Computed effects of sequential mutations in a nanobody against the hydrogenase maturation factor HypA

The target was the hydrogenase maturation factor HypA from Cyanobacteriota, a protein that helps supply nickel to hydrogenase enzymes; the sequence used may represent one domain of it. The binder was a nanobody of 125 residues, numbered sequentially along the chain. Structures and outcomes alike were computed from models and interface scoring, not measured by experiment, and whether any of these designs binds in reality is unknown.

Target sequence: MHETDMTKALIMTVRDWYDSQPEKLKIEKIHLMVGEFTCVEPVSLQFAFEVQTANTFLAGVELAIKNIPLIAYCHCCQKDYQPQIGQQYSCPTCRSPMEDIRSGRELKIDHIEYSLVS

Starting binder sequence: QVQLVESGGGSVQAGGSLRLSCAASGSTSIVNIYGWFRQAPGKEREGVAALSRIAGTPYYANSVKGRFTVSLDNAKNTVYLQMNSLKPEDTALYYCAASNNLGSPEDFEDDMDYWGQGTQVTVSA

The predicted pose of the binder on its target:
Amino acid sequence: MHETDMTKALIMTVRDWYDSQPEKLKIEKIHLMVGEFTCVEPVSLQFAFEVQTANTFLAGVELAIKNIPLIAYCHCCQKDYQPQIGQQYSCPTCRSPMEDIRSGRELKIDHIEYSLVS
Amino acid sequence: QVQLVESGGGSVQAGGSLRLSCAASGSTSIVNIYGWFRQAPGKEREGVAALSRIAGTPYYANSVKGRFTVSLDNAKNTVYLQMNSLKPEDTALYYCAASNNLGSPEDFEDDMDYWGQGTQVTVSA
């Protein structure tokens, strides 16, 4: 998934959320969980967000990214392990291929910090 | 917090049709993926259909392609599953599920944040 497409989806989701609120809000910060296996660079995503929101209701809003590690489960060894992205994905003990991903694919809004406009 | 309430289940003869509804309430504006799952007696829960609210692209399990259609009414926050040409093997408890994930619906089984209580669909021979 391209950072541009991710940013578009994020902005549309936040706009729908904003429009659904019963009172006027000032959005301060958007907390986003991003999994390591998405291969998204946080700095690149933050830059894309800043550029795409500069002339919108989200101008100046901080995008806080929480990185979630890639964790796989080895059924042979019955334990979790952390694959090395771009290098080795198999279980380090038994060399079984990575087949059961337990985390690292996240791309989610965790929560939105805001204040009410009086 | 998102609440999902299914309705529209029931009994129908093979070849018949049913339309399931899933009304979503709460913080629905941050939901991106809606999905339908089913669980037959003695079997594991399986994904049936899903769609992304933002992209609108649906995904279907191979066993239901061409027979089932998933759709979303954003104004009502309601997801539908139109089930046509029903077979006895479609008999199951059908669950609505939703995820905040901004990604693709193809991997929806691993990432559902919210679940309904289910509605029974029974297809007799």

In the model of the starting design, all three binding loops of the nanobody met the target. In CDR1, binder Ser29 lay against target Asp16 and Trp17, and binder Ile30 lay against target Thr13 and Trp17. In CDR2, binder Arg53 formed a salt bridge with target Asp16, while binder Ile54 sat on target Ala9 and Met12. CDR3 supplied an apolar contact through binder Leu102, which covered target Ala9, Leu10 and Leu107 and also made a backbone-to-backbone hydrogen bond with Leu107. The same loop carried several acidic residues facing basic ones on the target: binder Asp110 paired with target Arg105, and binder Asp111 and Asp113 both paired with target Lys108. The site thus combined a greasy helical surface, an acidic spot at Asp16 and a basic edge at Arg105 and Lys108. Each mutation below was placed in the current lead, the best design found up to that point.

In trial 1, bearing the D110R substitution in CDR3, the binder was predicted to bind the target with essentially unchanged strength, and the current lead was kept. Binder Asp110 had formed a salt bridge with target Arg105; its replacement, Arg110, placed a like charge close to that same residue. A penalty might have been expected from this reversal, and the contacts do not explain why none appeared.

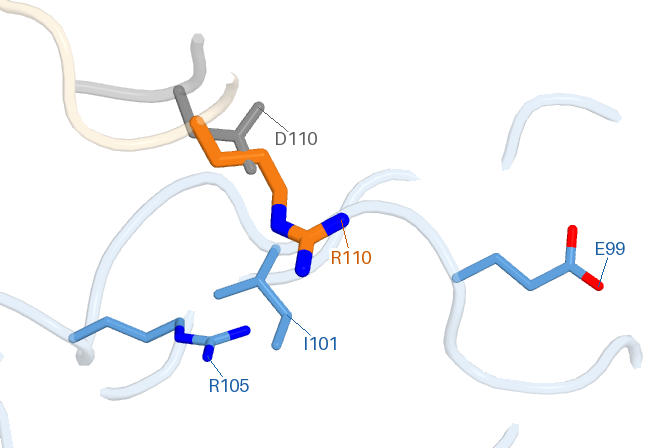
Close-up of D110R, with the old side chain in gray, the new one in orange and target residues Glu99, Ile101 and Arg105 in blue. Throughout, dashed lines are the polar contacts of just the one model drawn; the text counts only contacts that most of the models share.

In trial 2, swapped into the current lead, the N100I change in CDR3 was predicted to impair binding to the target, so it was not carried forward. Binder Asn100 had only brushed target Leu107 and Lys108, and the new Ile100 could not be placed with confidence. A likely reason is that an apolar side chain gains little beside a charged lysine.

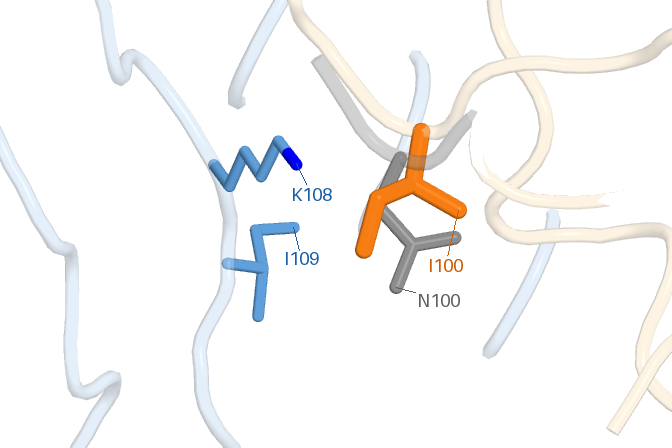
Close-up of N100I, shown with target residues Lys108 and Ile109.

In trial 3, under the I54L variant in CDR2, interaction with the target was predicted to be favoured, and the mutated design became the current lead. Binder Ile54 had rested on target Ala9 and Met12, and Leu54 rested on the same two residues. The two side chains are equal in size and similarly greasy, and the listed contacts do not account for the gain.

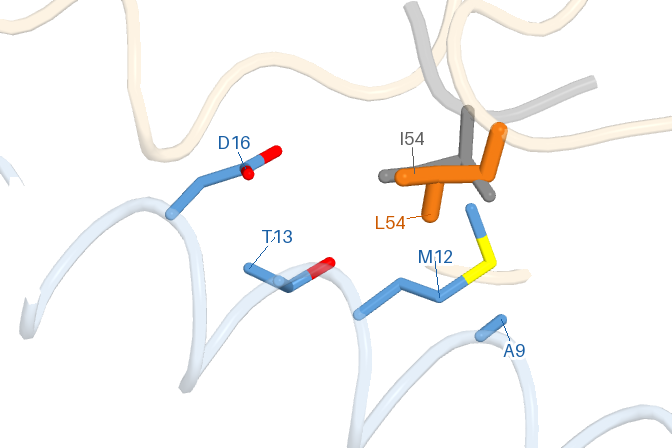
Close-up of I54L, shown with target residues Ala9, Met12, Thr13 and Asp16.

In trial 4, in our computational screen, R53K in CDR2 was predicted to leave binding about the same, and the current lead stayed in place. Binder Arg53 had held target Asp16 in a salt bridge, whereas Lys53 made only a light contact with it. The positive charge was retained, which may be why the weaker contact carried no clear cost.

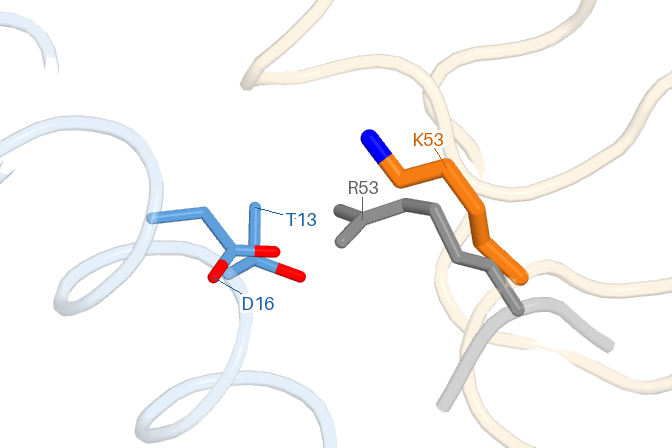
Close-up of R53K, shown with target residues Thr13 and Asp16.

In trial 5, the grip of the L54R variant on the target was predicted to tighten, and this CDR2 mutation was carried forward. Binder Leu54 had covered target Ala9 and Met12. Arg54 kept the contact with Met12, reached Thr13 with both packing and a hydrogen bond, and formed a salt bridge with target Asp16. The gain probably reflects a long side chain that could lie on the greasy surface while its positive charge met the acidic residue.

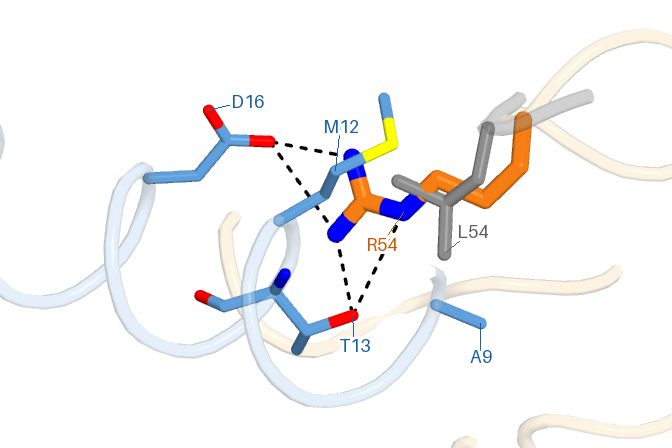
Close-up of L54R, shown with target residues Ala9, Met12, Thr13 and Asp16.

In trial 6, the effect of N100F in CDR3 on target engagement was predicted to be a reduction relative to the current lead, which was therefore retained. Binder Asn100 had made only slight contact with target Leu107 and Lys108. Phe100 lay more firmly against Lys108, and neighbouring binder Asp111 also came to rest on that lysine. The extra contact did not translate into a better prediction, perhaps because a large apolar ring is poorly matched to a charged, solvent-loving partner.

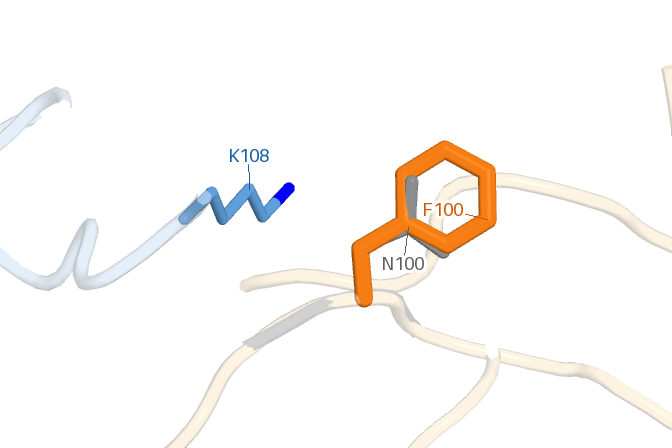
Close-up of N100F, shown with target residue Lys108.

In trial 7, bearing the R54E substitution in CDR2, the binder was predicted to bind the target far less strongly, and the mutation was dropped. Binder Arg54 had packed on target Met12 and Thr13, hydrogen-bonded to Thr13 and paired with Asp16. Glu54 had no reliably modelled position. The most plausible cause is charge: a negative side chain would be repelled by Asp16 where a positive one had been attracted.

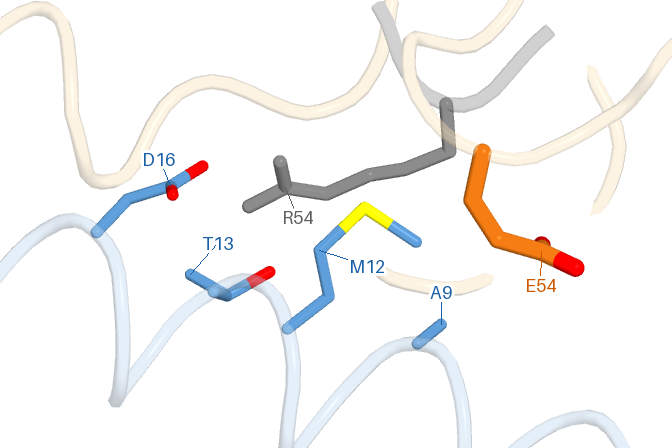
Close-up of R54E, shown with target residues Ala9, Met12, Thr13 and Asp16.

In trial 8, swapped into the current lead, the I30F change in CDR1 was predicted to boost binding to the target, and it was retained. In the lead, binder Ile30 had touched only target Trp17; Phe30 covered Trp17 together with Ile109 and Ile112. Nearby, binder Ser29 gained a hydrogen bond to target Ser20 but lost its contact with Asp16, and binder Asn32 lost a hydrogen bond to target Thr13. The larger aromatic ring, filling more of an apolar patch, probably outweighed these losses.

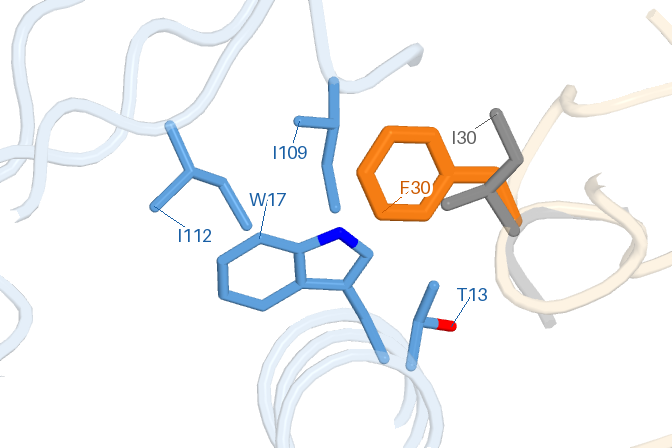
Close-up of I30F, shown with target residues Thr13, Trp17, Ile109 and Ile112.

In trial 9, under the G103L variant in CDR3, interaction with the target was predicted to be favoured, and the result became the current lead. Binder Gly103, which has no side chain, had grazed target Leu107. Leu103 packed on Met6, Thr38 and Leu107. Around it, the side chain of binder Asn101 gained a hydrogen bond to the backbone of Leu107 and binder Glu109 gained a salt bridge with Arg105, while binder Leu102 left Ala9 and binder Asp111 released Lys108. The added apolar side chain probably contributed, although the rearranged neighbours may have as well.

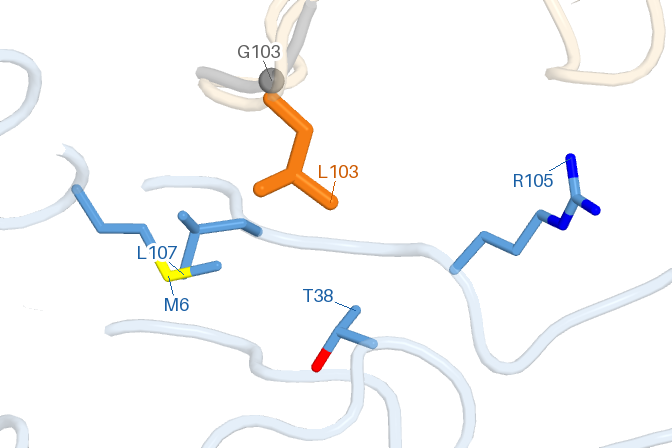
Close-up of G103L, shown with target residues Met6, Thr38, Arg105 and Leu107.

In trial 10, in our computational screen, S29T in CDR1 was predicted to weaken binding, and the current lead was left as it was. Binder Ser29 had packed on target Trp17 and hydrogen-bonded to Ser20. Thr29 kept the first contact and lost the second. Binder Arg53 also lost its salt bridge with Asp16, while binder Asp111 regained one with Lys108. The lost polar contacts are the likeliest explanation.

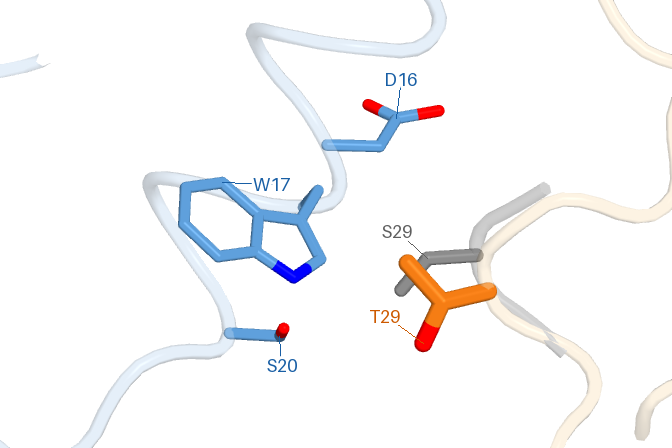
Close-up of S29T, shown with target residues Asp16, Trp17 and Ser20.

In trial 11, the grip of the N101P variant on the target was predicted to loosen greatly, and this CDR3 mutation was rejected. The side chain of binder Asn101 had hydrogen-bonded to the backbone of target Arg105 and Leu107, and it had packed on Lys108. Pro101 could not be positioned with confidence. Proline's side chain cannot form such hydrogen bonds, which probably accounts for at least part of the loss.

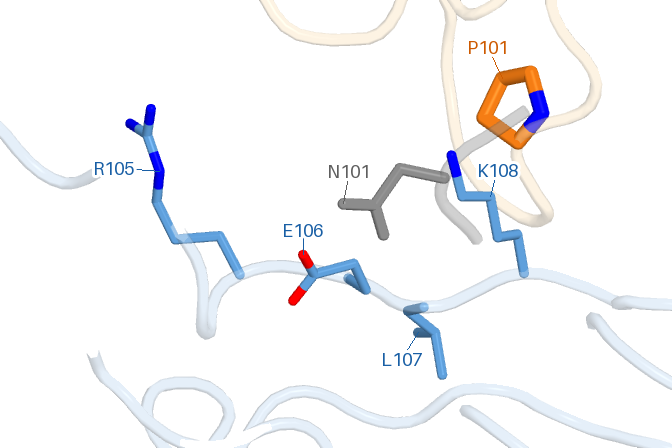
Close-up of N101P, shown with target residues Arg105, Glu106, Leu107 and Lys108.

In trial 12, the effect of F30L in CDR1 on target engagement was predicted to be a reduction relative to the current lead, so Phe30 was kept. Binder Phe30 had covered target Trp17, Ile109 and Ile112, but Leu30 reached only Trp17. Binder Leu103 picked up target Met1 and binder Asp111 paired with Lys108, yet neither gain made up the difference. The smaller side chain presumably left the two isoleucines uncovered.

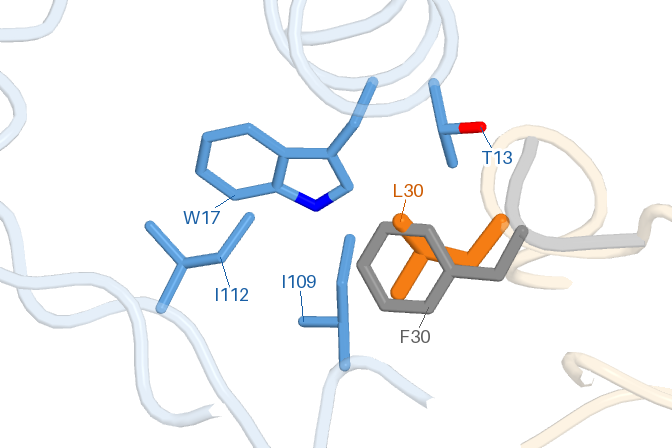
Close-up of F30L, shown with target residues Thr13, Trp17, Ile109 and Ile112.

In trial 13, bearing the D113L substitution in CDR3, the binder was predicted to bind the target less strongly, and the current lead was unchanged. Binder Asp113 had formed a salt bridge with target Lys108; Leu113 made no lasting contact. Binder Asp111 took up a salt bridge with the same lysine, but binder Leu102 lost its contact with Thr13. Removing a negative charge near a lysine is the simplest explanation.

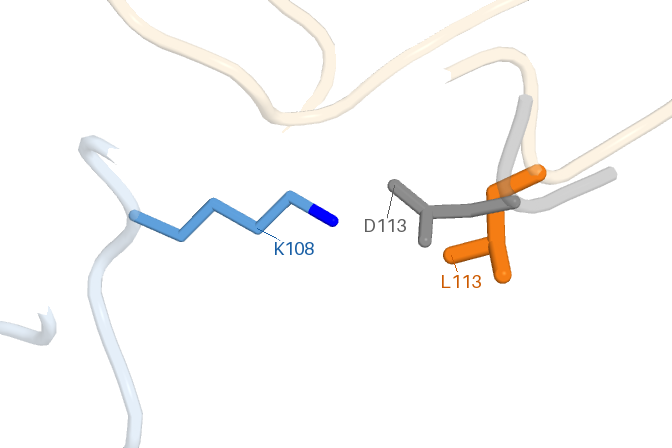
Close-up of D113L, shown with target residue Lys108.

In trial 14, swapped into the current lead, the S29L change in CDR1 was predicted to impair binding to the target and was set aside. Binder Ser29 had packed on target Trp17 and hydrogen-bonded to Ser20. Leu29 only skimmed Thr13, Asp16, Trp17 and Ser20, and binder Leu103 lost its contact with Thr38. An apolar side chain cannot replace the hydrogen bond, which probably explains part of the drop.

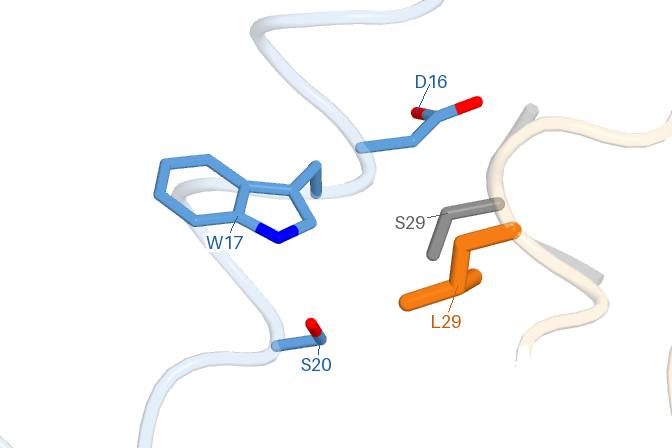
Close-up of S29L, shown with target residues Asp16, Trp17 and Ser20.

In trial 15, under the L102F variant in CDR3, interaction with the target was predicted to be disfavoured, and Leu102 was kept. Binder Leu102 had packed on target Leu10, Thr13 and Leu107. Phe102 touched all of these plus Ala9, Leu32, Lys108 and Ile109, and the backbone hydrogen bond with Leu107 survived. However, binder Asn101 lost its hydrogen bond to the Leu107 backbone, and binder Glu109 lost its salt bridge with Arg105. The bulkier ring may have gained surface at the expense of these polar contacts.

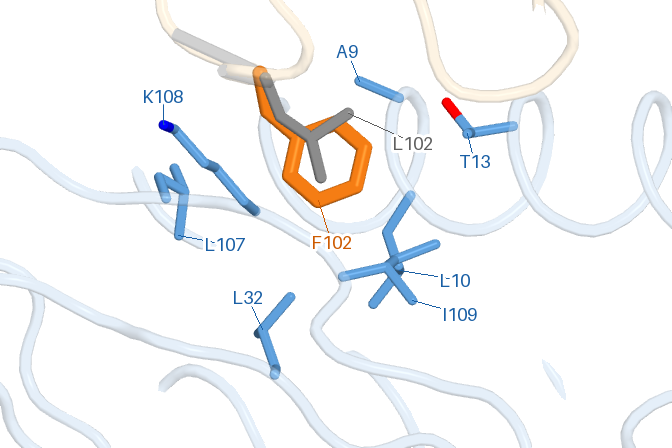
Close-up of L102F, shown with target residues Ala9, Leu10, Thr13, Leu32, Leu107, Lys108 and Ile109.

The best design overall was the one reached in trial 9. It differed from the start by I30F, G103L and, through a leucine intermediate, I54R, and it was predicted to bind far better than the starting design. Its modelled interface carried moderate confidence.

Final binder sequence: QVQLVESGGGSVQAGGSLRLSCAASGSTSFVNIYGWFRQAPGKEREGVAALSRRAGTPYYANSVKGRFTVSLDNAKNTVYLQMNSLKPEDTALYYCAASNNLLSPEDFEDDMDYWGQGTQVTVSA

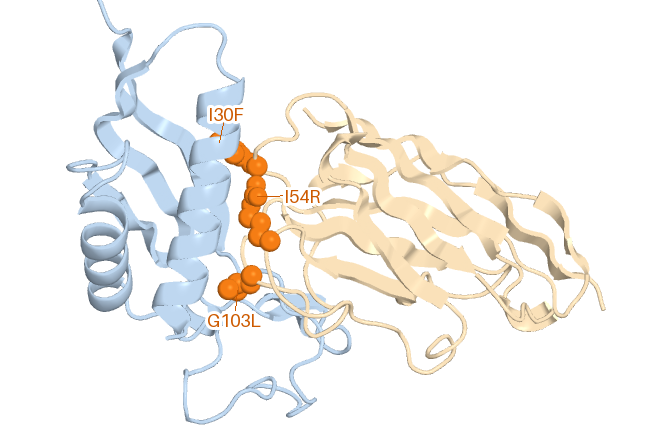
The whole final complex, with the target in pale blue, the binder in pale orange and the side chains that differ from the start as orange spheres.

Taken together, the predictions favor a binder that matches three features of this target. Over the apolar patch of Trp17, Ile109 and Ile112, binder position 30 should carry a broad aromatic side chain; phenylalanine outranked both isoleucine and leucine there. Beside it, position 29 should remain serine, since threonine and leucine both lost the hydrogen bond to Ser20 and both ranked lower.

Near the acidic Asp16, position 54 should be long and positively charged. Arginine outranked leucine, which had outranked isoleucine, and glutamate was strongly disfavoured. Position 53 accepted arginine or lysine about equally, although only in an earlier background.

In CDR3, leucine is favored at positions 102 and 103, against Leu107 and its neighbours. Phenylalanine at 102 made more contacts yet ranked lower, so added bulk is not a benefit in itself. The advantage of leucine over glycine at 103 came with changes in nearby contacts, and no other residue was tried there. Asparagine should be kept at 101, where proline was strongly disfavoured, and at 100, where isoleucine and phenylalanine both ranked lower. Aspartate at 113 suits the basic Lys108, but acidity does not matter equally everywhere: reversing the charge at 110 had little predicted effect in the starting background. The main things to avoid are negative charge facing Asp16, apolar side chains beside Lys108, and changes that give up the hydrogen bonds of Ser29 and Asn101.